Interviewer: The target is a SWIM zinc finger family protein from Thermus.

Target sequence: MKTKTLPKRLEAVEAFLSRLEKAKALLREGRVEPLGGSLYLVQGSRPYLVDLEEASCTCPDWGRGHACKHLMAAYLHEKEKKPKEKRVEVRV

Starting minibinder: QQQQQQQQQQLQKLERLLAKAEKYKDAMKKGAAGGQGKSKASSAFAVIMKELSDVIAELRAMIAEVKAELKKQ

Designer: All structures and outcomes here are computed predictions, with no experimental test behind them.

Interviewer: The first candidate is M28Y, in the binder's first helix. The methionine only grazes target L20, Y75, L76 and K79.

Designer: It ranks level with the start, which remains the incumbent. Tyrosine rests more fully against L20, Y75 and L76, but binder Y24 loses target L17, possibly cancelling the gain.

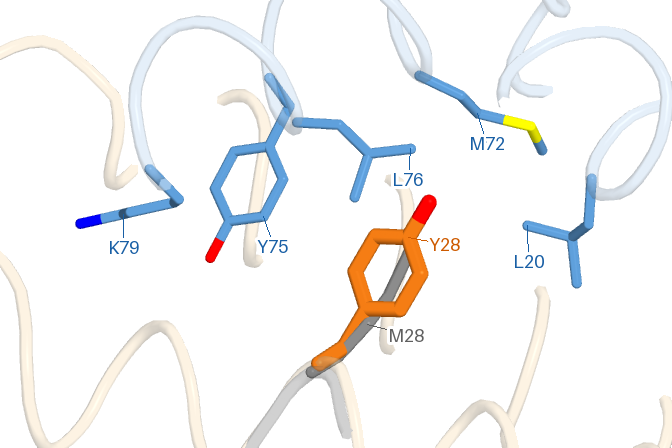
M28Y near target L20, Y75 and L76, with the old side chain gray, the new one orange and target residues blue. Here and below, any dashes link polar atoms that lie close in one sampled model; a bond that most other predictions lack is treated as absent in the text.

Interviewer: What about A21W with E58W? A21 brushes target L17, while E58, in the second helix, touches target V13 and forms a salt bridge with R9.

Designer: This is expected to be a far weaker binder. No reliable placement emerges, so new contacts cannot be read. Crowding or the loss of glutamate's charge could be responsible.

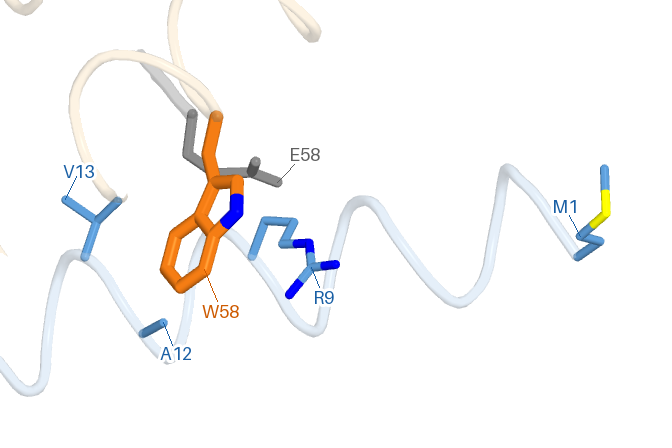
E58W with target R9, A12 and V13.

Interviewer: A32S changes a first-helix alanine that just reaches target Y75.

Designer: Predicted affinity is essentially unchanged. Serine only skims Y75 and K79, suggesting a peripheral position.

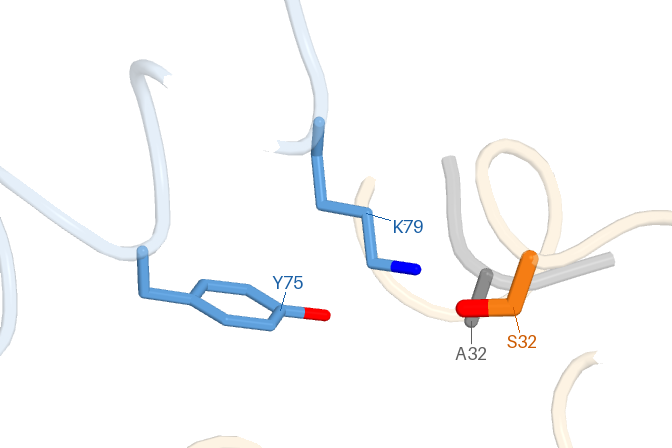
A32S beside target Y75 and K79.

Interviewer: And F45L, where the second helix leans on target Y75?

Designer: The prediction is a tie. Leucine keeps that contact, and binder M28 picks up target L76. An aromatic ring seems unnecessary at 45.

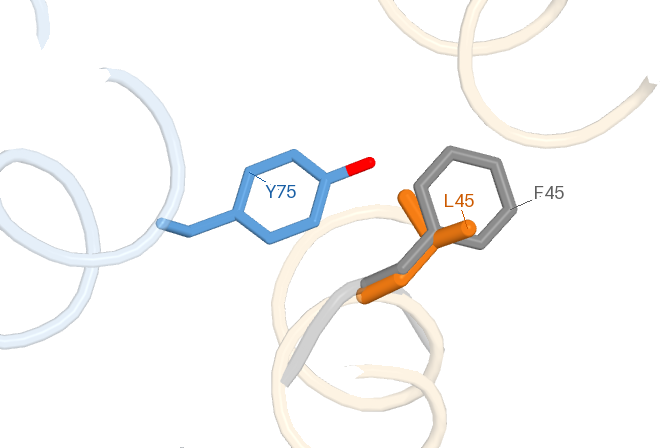
F45L next to target Y75.

Interviewer: G31M replaces a first-helix glycine that hardly reaches target K79.

Designer: It is expected to enhance affinity, and becomes the incumbent. Methionine lies against target L76 and K79, probably covering nonpolar surface that glycine leaves open. It also generally suits a helix better.

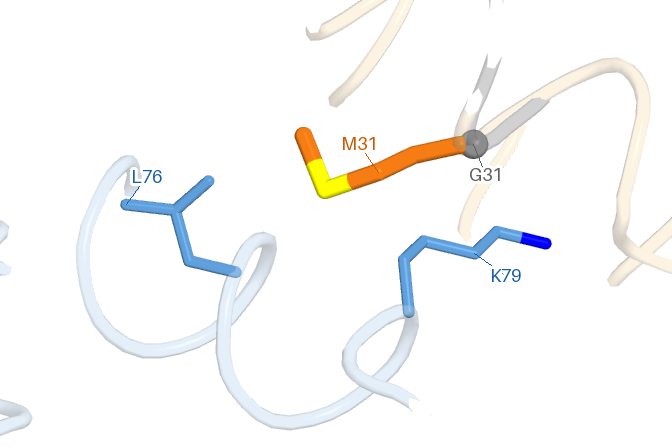
G31M with target L76 and K79.

Interviewer: Next come A32V and A44K. A32 is that light contact with target Y75. A44, early in the second helix, nestles against target L52 and L71 and shares a backbone hydrogen bond with L52.

Designer: The pair ranks far below the incumbent. Valine has no consistent contact, lysine shifts to target A55 and Y75, and binder K40 loses its backbone bond to target E53. A long, charged side chain may not fit alanine's nonpolar niche, though valine could contribute too.

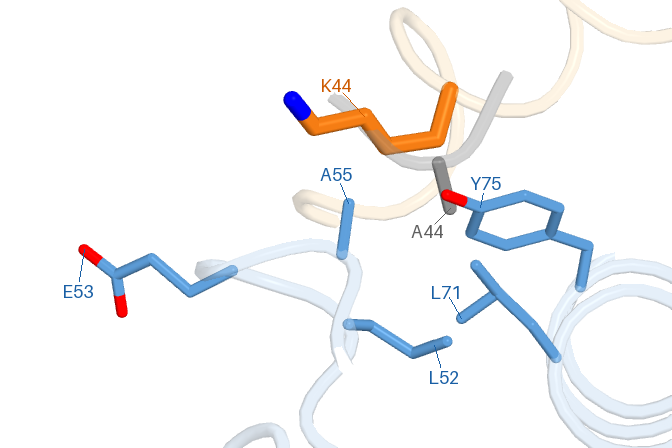
A44K among target L52, A55, L71 and Y75.

Interviewer: How do F45M and L52M fare? These second-helix residues touch target Y75 and F16, respectively.

Designer: Neither ahead nor behind in the prediction. Each methionine keeps the same partner, so both sites appear to accept another sizeable hydrophobic residue.

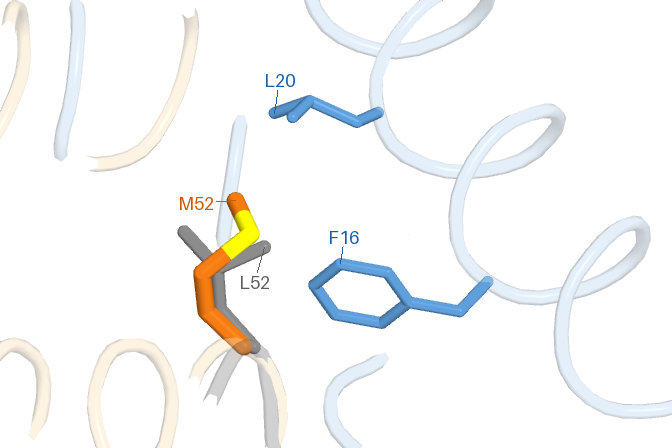
L52M near target F16 and L20.

Interviewer: Take L17K with Y24L, in the first helix. Binder L17 meets the target's own L17. Y24 touches target L17, L20 and K24 and hydrogen-bonds to E21.

Designer: Together they are expected to reduce affinity. Lysine turns to target L10 and E14, forming a salt bridge with E14 while binder K13 loses both contacts. Leucine at 24 retains only L20. The likely cost is less hydrophobic coverage and a missing hydrogen bond, with the salt bridge merely changing hands.

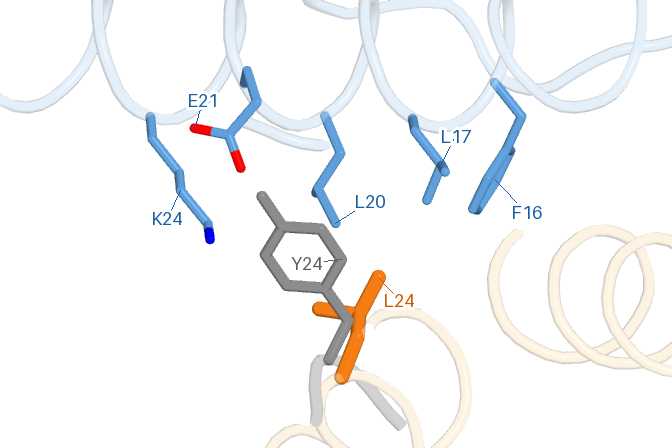
Y24L with target L17, L20, E21 and K24.

Interviewer: I48V shortens a second-helix residue sitting against target M72 and Y75.

Designer: That candidate comes out behind in the prediction. Valine holds M72 but loses Y75, and binder V47's new contacts with target A55 and W62 don't compensate. Isoleucine's extra carbon seems to help span this patch.

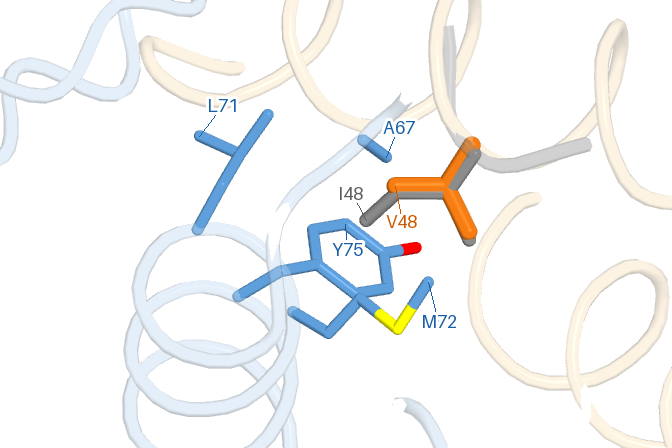
I48V beside target M72 and Y75.

Interviewer: What of S43R? The serine, near the start of the second helix, hydrogen-bonds to the backbone of target E53.

Designer: The ranking hardly moves, so the incumbent stays. Arginine lies along target E54 and A55, but serine's bond goes, as does binder A44's backbone bond to target L52. It looks like an even trade.

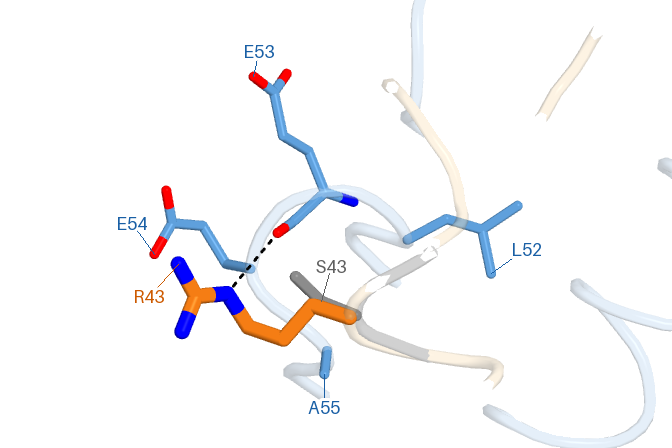
S43R near target E53, E54 and A55.

Interviewer: Now I48V comes with E51Y. I48 spans target M72 and Y75. E51, a turn along, touches target F16 and H66, pairs with R19 and hydrogen-bonds to the A67 backbone.

Designer: The expected result is a much weaker binder. Valine only grazes F16 and M72. Tyrosine touches F16, H66 and A67 and bonds to the target's G65 backbone, but the R19 salt bridge disappears, and binder A44 loses target L71. Since I48V alone costs less, tyrosine probably adds to the damage.

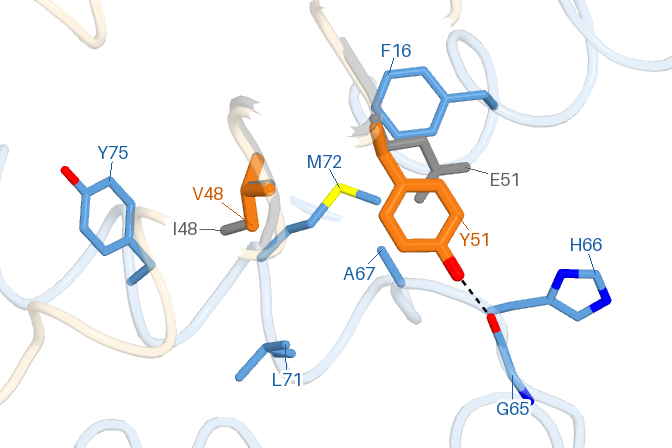
E51Y and I48V with target F16, G65, H66, A67, M72 and Y75.

Interviewer: Consider A21R and E58R, replacing the faint contact with target L17 and the glutamate that engages target R9 and V13.

Designer: They fall far behind in the prediction. Binder R21 touches target L17, while R58 trades R9 and V13 for A12. Binder K13 and Y24 lose contacts too. Removing the acid beside R9 is a plausible cause shared with the tryptophan pair, but both candidates also enlarge position 21, so the effects cannot be separated.

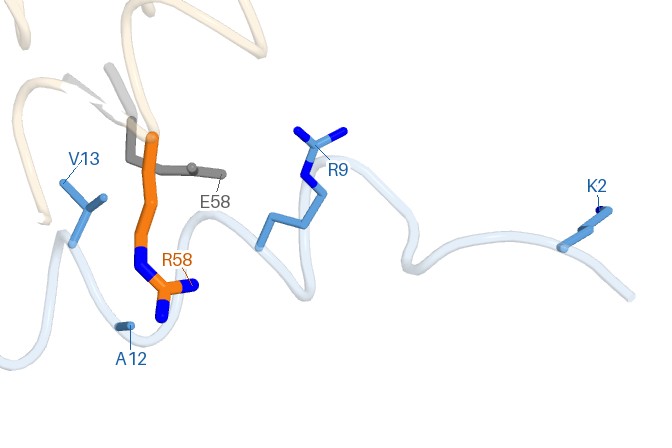
E58R near target R9, A12 and V13.

Interviewer: G37E alters a binder loop residue with no consistent target partner.

Designer: No real change in affinity is expected. Glutamate finds no lasting partner either, which probably explains it, although binder V47 gains target A67.

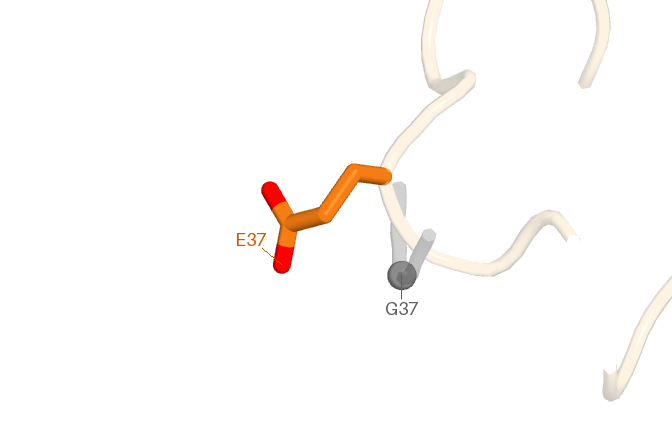
G37E, with no target residue near enough to draw.

Interviewer: And A61R, where the second helix just brushes target R9?

Designer: It ranks alongside the incumbent. The arginine sits near R9's matching positive charge without an evident penalty, perhaps because it can flex toward solvent.

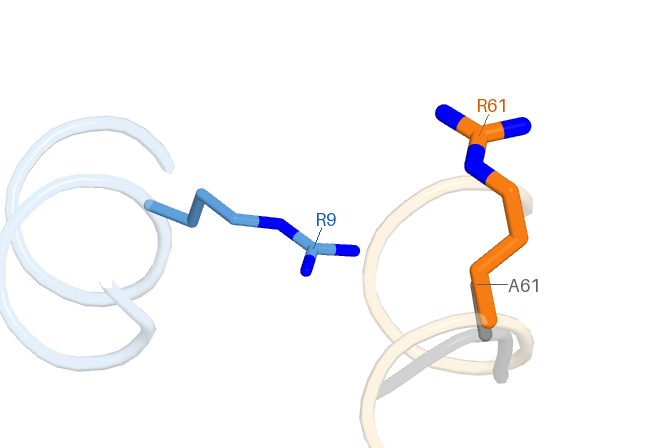
A61R beside target R9.

Interviewer: Q10Y is paired with A41L. Q10, in the first helix, touches target L6, and A41, in the loop, sits against target L52 and Y75.

Designer: This candidate ranks lower. Tyrosine touches target L6 and L10 and bonds to the L6 backbone. Leucine keeps L52 but exchanges Y75 for E78 and K79. It may be too bulky there, though neither substitution appears alone.

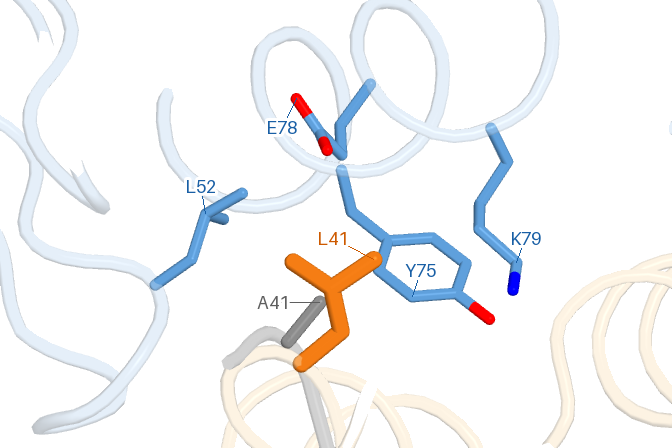
A41L among target L52, Y75, E78 and K79.

Interviewer: What about E51D with L52Q? Both binder residues touch target F16, and E51 also engages H66, R19 and the A67 backbone.

Designer: Affinity is predicted to drop. Aspartate keeps everything except the R19 salt bridge, presumably being too short. Glutamine still meets F16, but is polar where leucine and methionine are greasy. Binder K40 also nears the like-charged target K81. Any of these could matter.

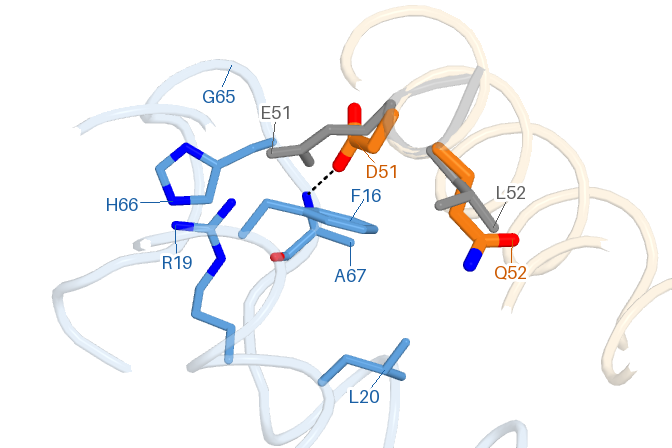
E51D and L52Q with target F16, R19, H66 and A67.

Interviewer: Next is M28Y with K40W. In the incumbent, M28 touches target Y75, while K40, in the loop, touches target S38 and shares a backbone bond with E53.

Designer: The prediction shows a draw, and neither is kept. Tyrosine covers target L20, Y75 and L76, and tryptophan spreads over G37, S38, L52, E53 and E78. However, the backbone bond is absent, binder A41 loses target L52, and binder Y24 loses target L17. These losses may offset the broader contact.

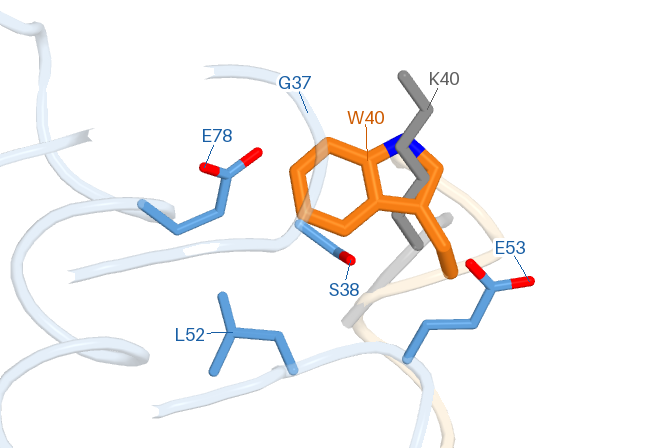
K40W with target G37, S38, L52, E53 and E78.

Interviewer: And M28Y with S43R, replacing the methionine against target Y75 and the serine bonded to target E53's backbone?

Designer: This is expected to be a stronger binder, and takes over as incumbent. Tyrosine again covers target L20, Y75 and L76. Arginine lies along E54 and A55, now with a salt bridge to E54. Binder Y24 trades target L17 for a closer fit to E21, V47 gains target A67, and A44 loses its backbone bond. Each substitution was neutral alone, M28Y on the starting design, so the benefit may depend on combining the wider nonpolar contact with the charge pair.

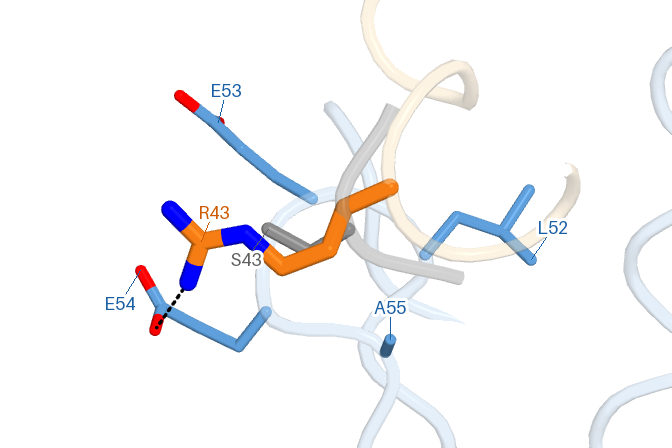
S43R near target E53, E54 and A55.

Interviewer: Which design is best overall?

Designer: The one carrying M28Y, G31M and S43R. It ranks higher than the start, and its interface is predicted with confidence.

Its sequence: QQQQQQQQQQLQKLERLLAKAEKYKDAYKKMAAGGQGKSKASRAFAVIMKELSDVIAELRAMIAEVKAELKKQ

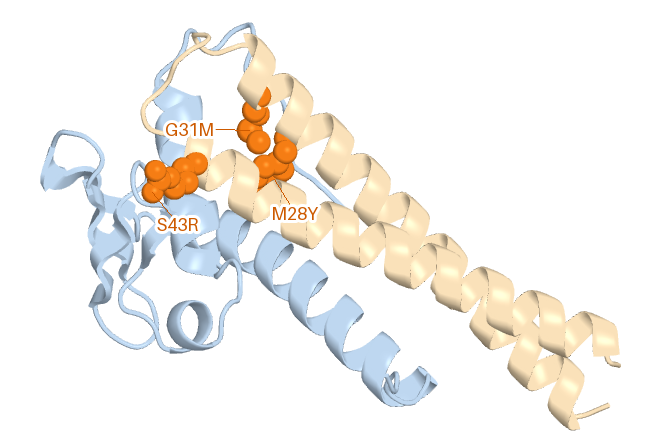
The final complex, with the target pale blue, the binder pale orange and side chains changed from the start as orange spheres.

Interviewer: So what does this target want from a binder?

Designer: The predictions favor hydrophobic coverage of its helices. Binder M31 covers target L76 and K79, I48 spans M72 and Y75, and Y28 reaches L20, Y75 and L76. Binder L17 and Y24 are best retained against the target's L17 to K24 stretch. Positions 45 and 52, facing target Y75 and F16, accept other sizeable nonpolar residues. Binder V55, L59 and M62 extend the contact over target V13, L10 and L6, though they are never varied.

Around that surface, the predictions favor complementary charges with enough reach: binder E51 for target R19, E58 for R9, K13 for E14, and, alongside Y28, R43 for E54.

They argue against shortening I48. With less certainty, because the evidence comes from paired substitutions, they also discourage enlarging A21, A41 or A44, making binder position 17 or 52 polar, and replacing Y24, E51 or E58.